The binder covers a largely hydrophobic surface, made of strands and neighbouring loops, on a pyridoxamine 5'-phosphate oxidase N-terminal domain-containing protein. All structures and binding outcomes here are computer predictions, not measurements.

The target: MASSLNDAGRALVDGPNFATIATINPDGSPQTSVVWVARDGADLLFSTVVGRKKDRNLRRDPRVSVSIFDIAQPYSYIEVRGEVTLTEEGGRELINSLSQKYTGADYTADGPEDVRVVVRLTPQRVVGTAA

The starting binder, 76 residues long: GEEEKKKKYAEFEEIFKKYKRDVAKAKTEEDFRKAATKFFGELQILGGDSVSAAEIIERLLMGLAQWRIQKAMEKQ

This is the structural model for those sequences.
Amino acid sequence: MASSLNDAGRALVDGPNFATIATINPDGSPQTSVVWVARDGADLLFSTVVGRKKDRNLRRDPRVSVSIFDIAQPYSYIEVRGEVTLTEEGGRELINSLSQKYTGADYTADGPEDVRVVVRLTPQRVVGTAA
Amino acid sequence: GEEEKKKKYAEFEEIFKKYKRDVAKAKTEEDFRKAATKFFGELQILGGDSVSAAEIIERLLMGLAQWRIQKAMEKQ
């Protein structure tokens, strides 16, 4: 069981693959959603907006599990477990960088009052066929 | 509410229809990856509490299966 990404895991995170993130609801049950993902060194970065369900869950309980598989070869996959930190600084830059990665253009769909949040995951465990 | 969920689900279904058309045109694995990436990009713009992660992944994988079948048929 690894505690950090290897080359194969980094390739999965860097490619335009689907990431599914699991967060913890107030009653302890899991909530999952599909998200864009980026890498900053050893860390995974995700974007959310202040007040969305993921934001509320993570502010209360920072534990996550993230599943990423290769969209054309889904038996190549990782699950990354750890705790996140949340910061608003850099949130606009991150959503634009993610949008460039996945769509080729900056992100323009937010409303004027939306506040972007950087969700940073430092892996504690990495499992799967590409771990 | 319930009416907003129905509207978002209808928008999700339109995004999926576009994805299926893009996959039908895909000639290479790279074309397929671009179609899947576009599908995912449009879903993120939609903002999808109304559509479960399981439904999104199911539809992605239906597209992968479609593409693999059409590639196999082209070798006949």

The binder's second and third helices face the target. From the second, Phe40 rests among the target's Phe18, Val34, Val35, Trp36 and Tyr102. From the third, Ile57, Leu60, Leu61 and Leu64 cover the target's stretch from Phe69 to Pro74. Every replacement is made in the binder, on the current lead, which for now is this starting design.

Will the target be bound less tightly after Phe40→Met + Ile57→Lys? Yes, far less tightly, the prediction says. The variant gives up a well-surrounded aromatic ring and puts a charge where isoleucine met the target's Phe69. It cannot be placed reliably on the target, so its contacts are unknown.

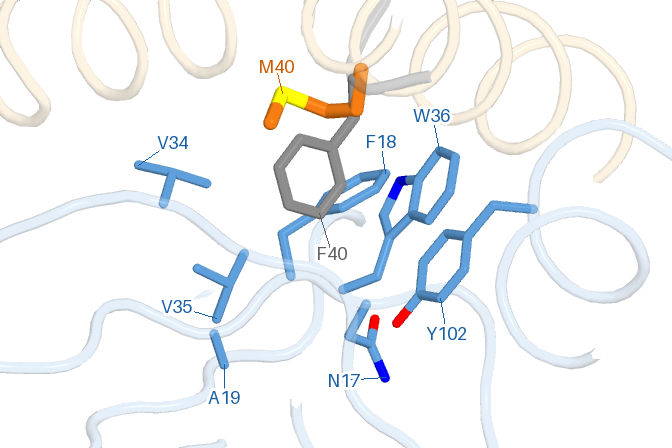
Phe40→Met, with the old side chain gray, the new one orange, and target residues including Phe18, Val34 and Trp36 blue. Throughout, dashed lines are the polar contacts of just the one model drawn; the description keeps to bonds found in a majority of the models.

If we swap in Arg33→His + Phe39→His + Phe40→Ile + Arg68→Met, does the binder hold on any differently? Yes, it is predicted to lose much of its hold. Arg33 formed a salt bridge with the target's Asp70, Arg68 hydrogen-bonded to its Ala72 and Gln73, and both phenylalanines touched its Phe18. With all of these altered, no dependable arrangement emerges.

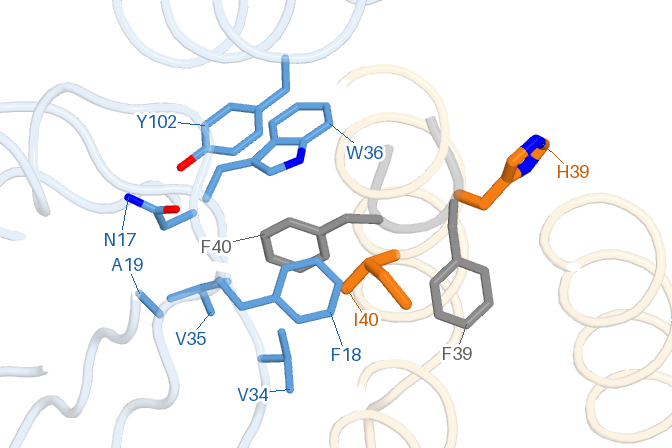
Phe40→Ile + Phe39→His, laid onto the earlier pose beside the target's Phe18, Val34 and Trp36.

In which direction does Thr37→Phe + Phe40→Trp + Ile45→Arg + Leu60→Phe push predicted binding? Steeply downward. Thr37, beside the target's Pro16 and Tyr102, grows larger, as do Phe40 and Leu60 around its Phe18. Crowding is plausible, though the modelled complex is too uncertain to confirm it.

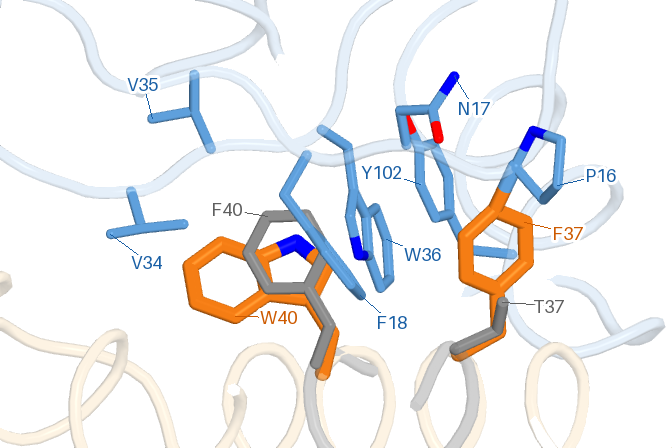
Phe40→Trp + Thr37→Phe near the target's Pro16, Phe18, Trp36 and Tyr102.

Any binding penalty from Gly48→Asp + Ile57→Arg? None; it's a predicted bonus, and this variant becomes the current lead. In the binder's loop, Asp48 forms a salt bridge with the target's Lys54, where glycine had no lasting partner. The long Arg57 keeps isoleucine's contact with the target's Phe69 and reaches its Phe18, while binder Leu61 now meets Phe69 too. Either replacement could be responsible.

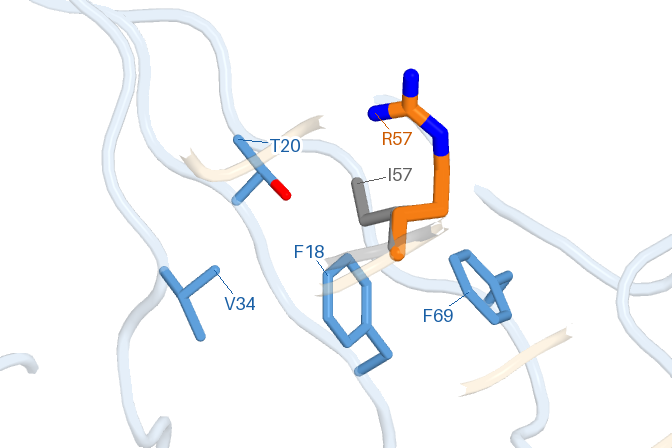
Ile57→Arg beside the target's Phe18, Thr20, Val34 and Phe69.

Will the target be bound less tightly after Phe40→Met + Glu42→Asp + Leu60→Val? No, about equally tightly in the model. Position 40 leaves the target's Val34, Trp36 and Tyr102, and position 60 leaves its Phe69, but both keep its Phe18 and gain its Ile71. These exchanges may cancel out. Position 42 stays out of contact.

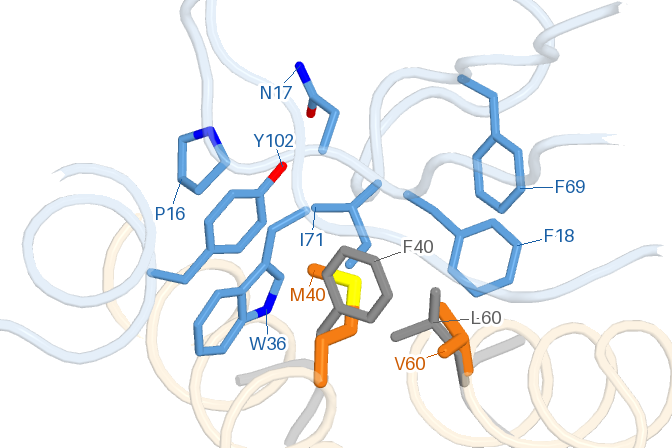
Phe40→Met + Leu60→Val around the target's Phe18, Phe69 and Ile71.

If we swap in Tyr9→Arg + Gln44→Met + Asp49→Ser, does the hold change? Yes, the binder is predicted to hold on better, making this the current lead. Gln44 touched the target's Trp36 and had a backbone hydrogen bond to its Tyr107; Met44 lies along its Val34, Val35 and Trp36. A nonpolar chain on that nonpolar stretch is the likeliest explanation, since positions 9 and 49 make no lasting contact. The gain comes even though Asp48 loses its salt bridge.

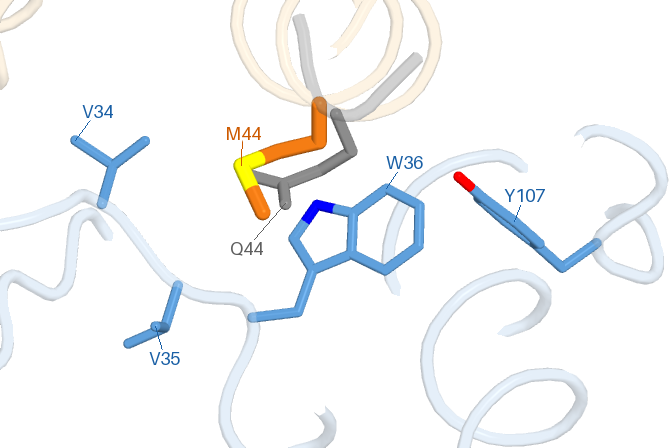
Gln44→Met with the target's Val34, Val35, Trp36 and Tyr107.

In which direction does Tyr19→Phe + Phe40→Met + Ser50→Val + Arg68→Glu push binding? Far downward, by prediction, with no trustworthy placement. Positions 19 and 50 were not engaging the target, so suspicion falls on losing the ring at 40 and reversing the charge at 68, where arginine hydrogen-bonded to the target's Ala72 and Gln73.

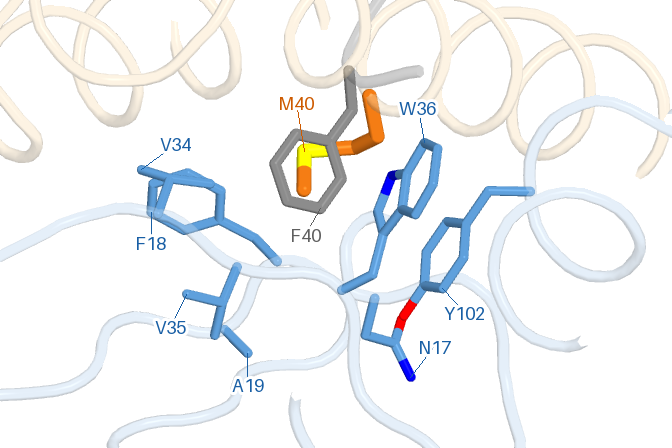
Phe40→Met among the target's Phe18, Val34, Trp36 and Tyr102.

Any binding penalty from Phe40→Gln + Met44→Val + Arg57→Ile + Trp67→Phe? Yes, a large predicted one. Gln40 hydrogen-bonds to the backbone of the target's Phe18 but abandons its Val34 and Trp36. The shorter Val44 also misses Val34, Ile57 no longer reaches Phe18, and binder Leu61 slips off the target's Phe69. Position 67 engages nothing on the target either way.

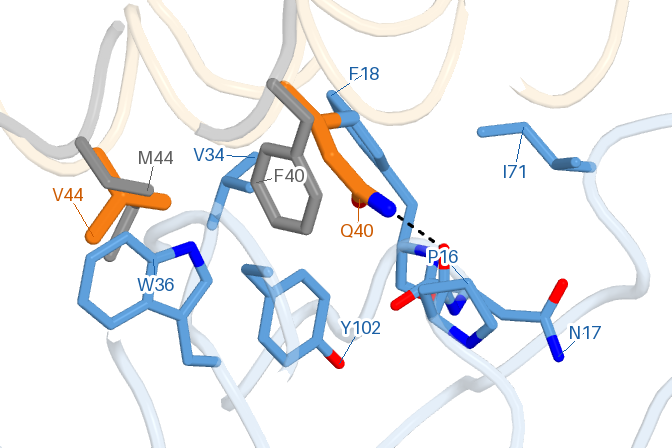
Phe40→Gln + Met44→Val near the target's Phe18, Val34, Trp36 and Ile71.

Will the target be bound less tightly after just Phe40→Gln + Met44→Val + Arg57→Ile? Yes, far less tightly in the model, so the drop does not require changing Trp67. Gln40 now hydrogen-bonds to the target's backbone at Asn17, Phe18 and Val35, and Asp48 regains its salt bridge. Yet positions 40, 44 and 57 lose the target's Trp36, Val34 and Phe18, respectively. Polar bonds apparently do not repay the lost hydrophobic contact.

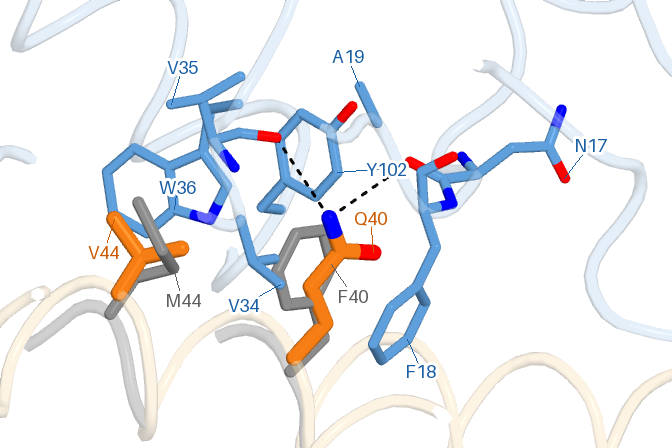
Phe40→Gln + Met44→Val with the target's Asn17, Phe18, Val34, Val35 and Trp36.

If we swap in Thr37→Tyr + Ala53→Leu + Arg57→Lys + Arg68→Asp, does the binder hold on any differently? Yes, its computed hold weakens greatly, and its position becomes uncertain. Bulky residues replace small ones against the target's Pro16, Tyr102 and Ser33, and aspartate cannot donate the hydrogen bonds that Arg68 did. Any of the replacements may contribute.

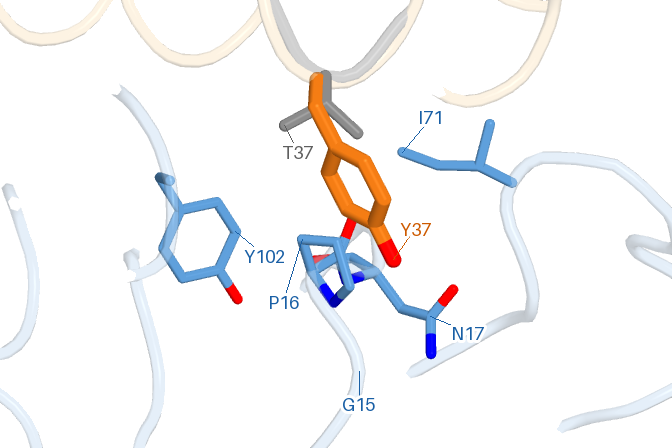
Thr37→Tyr, laid onto the earlier pose near the target's Pro16, Asn17 and Tyr102.

In which direction does Phe32→Met + Ile45→Val + Arg57→Lys + Leu60→Phe push predicted binding? Downward, and the binder sits differently. Lys57 and Phe60 gain the target's Pro74 but leave its Phe18, Met32 loses its Ala72, and position 45 gives up its faint contacts. Even a hydrogen bond from Lys57 to the Pro74 backbone seems not to compensate.

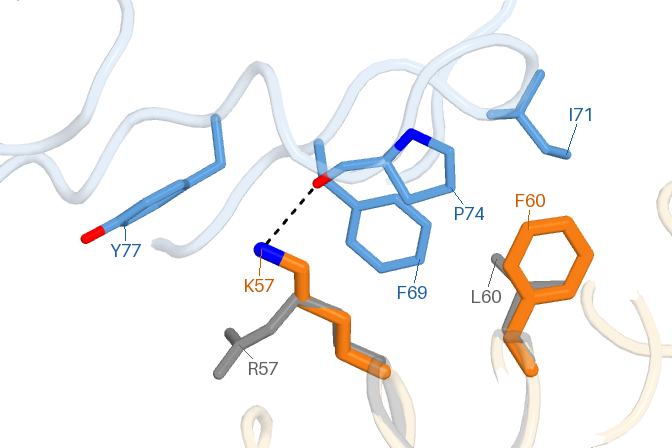
Leu60→Phe + Arg57→Lys by the target's Phe69, Ile71 and Pro74, with the old binder laid onto the new pose.

Any binding penalty from Phe32→Met + Leu61→Trp + Leu64→Met? Yes, a heavy one is predicted. Together the original residues covered the target's Phe69, Ala72 and Pro74. Tryptophan may be too large for that spot, but without a reliable structure this remains a guess.

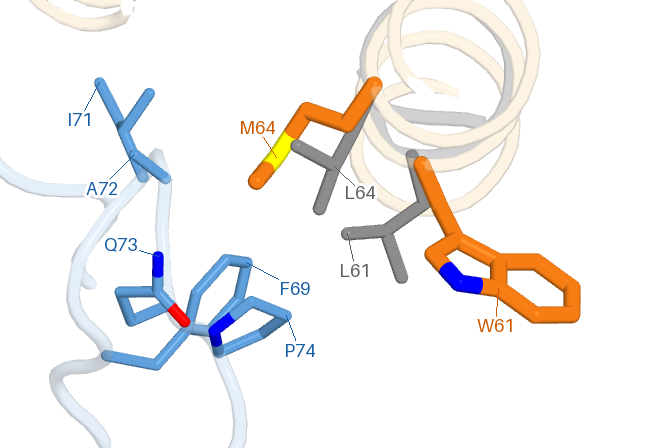
Leu61→Trp + Leu64→Met, laid onto the earlier pose by the target's Phe69, Ala72 and Pro74.

Will the target be bound less tightly after Glu29→Trp + Met44→Val + Arg57→His? Yes, much less tightly, we expect. Glu29 touched the target's Ala72, Met44 spanned its Val34 to Trp36, and Arg57 met its Phe18 and Phe69. The new contacts are unresolved, though shorter chains at 44 and 57 may lack the reach.

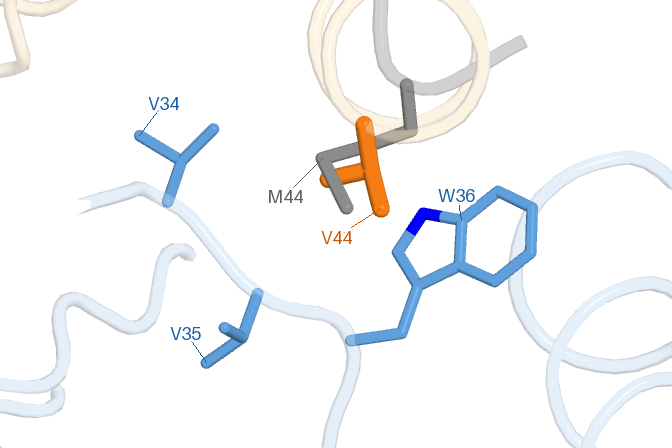
Met44→Val against the target's Val34, Val35 and Trp36.

If we swap in Leu60→Val + Gln76→Asp, does the hold change? Yes, the binder is predicted to lose hold. Val60 keeps the target's Phe18 and Ile71 but falls short of its Phe69. That gap is the likelier cause in this setting, because position 76, at the binder's end, has no lasting contact before or after.

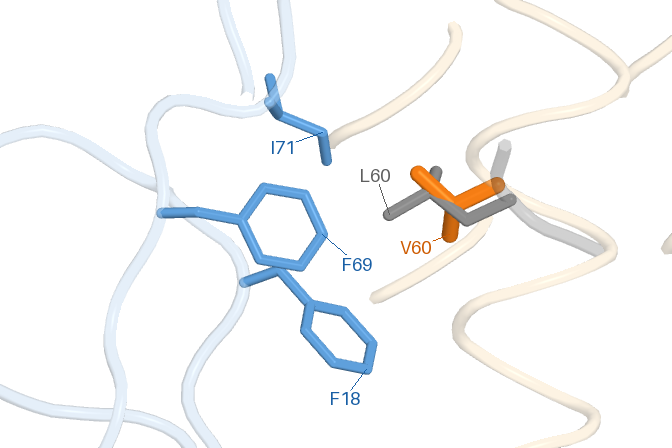
Leu60→Val beside the target's Phe18, Phe69 and Ile71.

In which direction does Arg33→Met + Ala36→Phe + Ile56→Trp + Leu60→Met push binding? Sharply downward in the model, which finds no convincing fit. Met33 cannot keep the salt bridge to the target's Asp70, and large rings may not fit where Ala36 met its Ile71 and Ile56 met its Phe18 and Val34.

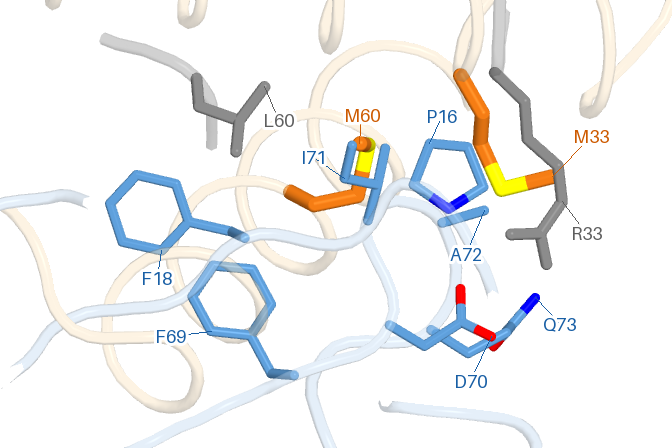
Arg33→Met + Leu60→Met, laid onto the earlier pose near the target's Phe18, Phe69 and Asp70.

Any binding penalty from Tyr19→Phe + Phe40→Met + Leu60→Val + Leu61→Phe? None; it's a large predicted bonus, and this variant becomes the current lead. The binder shifts. Met40 keeps the target's Phe18 and Val34 while trading its Trp36 and Tyr102 for Phe69 and Ile71. Val60 leaves the target's Phe18 and Ile71 to sit on its Phe69 and Pro74, Phe61 retains only Pro74, and Phe19 stays out of contact. Binder Leu43 gains the target's Val34 and Thr37 gains its Phe18, although Arg33 loses its salt bridge.

Why might Met40 and Val60 fare differently here? Each appears in weaker variants without the other, and their earlier pairing is neutral. They may accommodate each other, with Phe61 or the inherited Met44 encouraging the shift, but no variant isolates the cause.

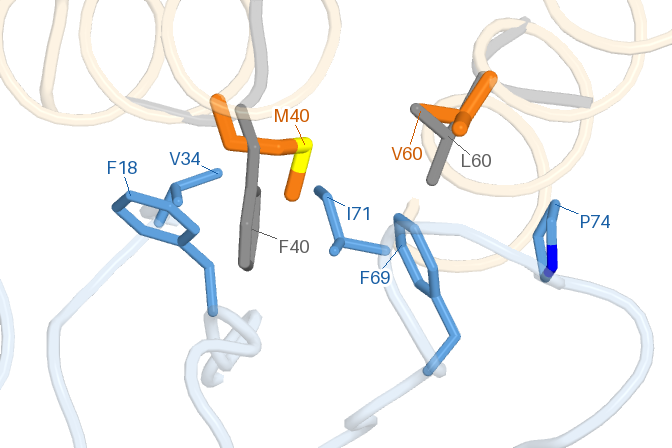
Phe40→Met + Leu60→Val by the target's Phe18, Val34, Phe69, Ile71 and Pro74, with the old binder laid onto the new pose.

Will the target be bound less tightly after Ala36→Ile + Arg57→Phe + Val60→Leu + Phe61→Leu? Yes, far less tightly by prediction, with no settled placement. Arg57 lay against the target's Phe69, Pro74 and Tyr77 and hydrogen-bonded to the Pro74 backbone, which a phenyl ring cannot do. Larger residues at 36 and 60, and losing the ring at 61, may also upset the shifted fit.

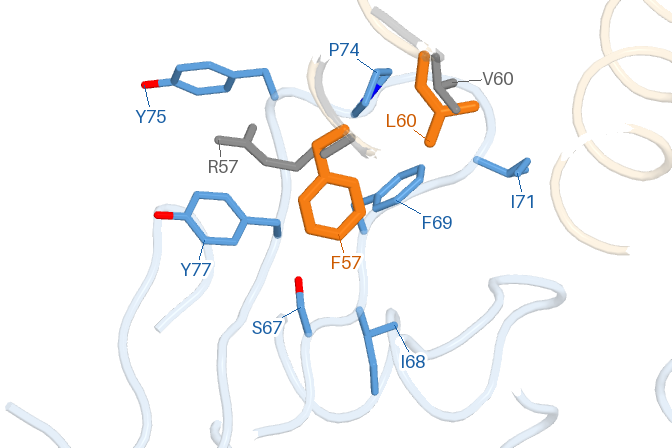
Arg57→Phe + Val60→Leu, laid onto the earlier pose near the target's Phe69, Pro74 and Tyr77.

The best design, predicted to bind far better than the start, therefore carries Tyr9→Arg + Tyr19→Phe + Phe40→Met + Gln44→Met + Gly48→Asp + Asp49→Ser + Ile57→Arg + Leu60→Val + Leu61→Phe.

Its sequence: GEEEKKKKRAEFEEIFKKFKRDVAKAKTEEDFRKAATKFMGELMILGDSSVSAAEIRERVFMGLAQWRIQKAMEKQ

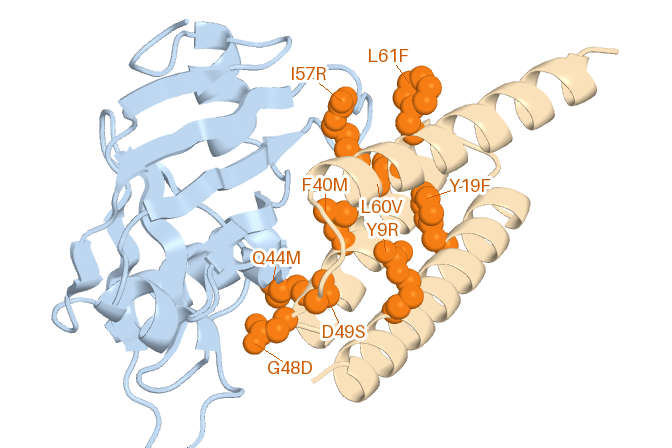
The whole final complex, with the target pale blue, the binder pale orange and side chains that differ from the start as orange spheres.

So what does this target want? The predictions favor flexible hydrophobic side chains on the binder's second helix: Met40 among the target's Phe18, Val34, Phe69 and Ile71, and Met44 along its Val34 to Trp36. On the third helix they favor Arg57, which offers both reach and a hydrogen bond, and a compact Val60 with an aromatic Phe61 over the target's Pro74, taken as a set with Met40. In the binder's loop, polar Asp48 and Ser49 hydrogen-bond to the target's Gln31 and Thr32.

The predictions disfavor glutamine at binder position 40, valine at 44, tryptophan at 61, replacing Arg57 or Arg68, and added bulk at 36, 37, 53 or 56, though each warning comes from combined replacements. Overall, they favor well-fitted hydrophobic contact, even at the cost of a salt bridge.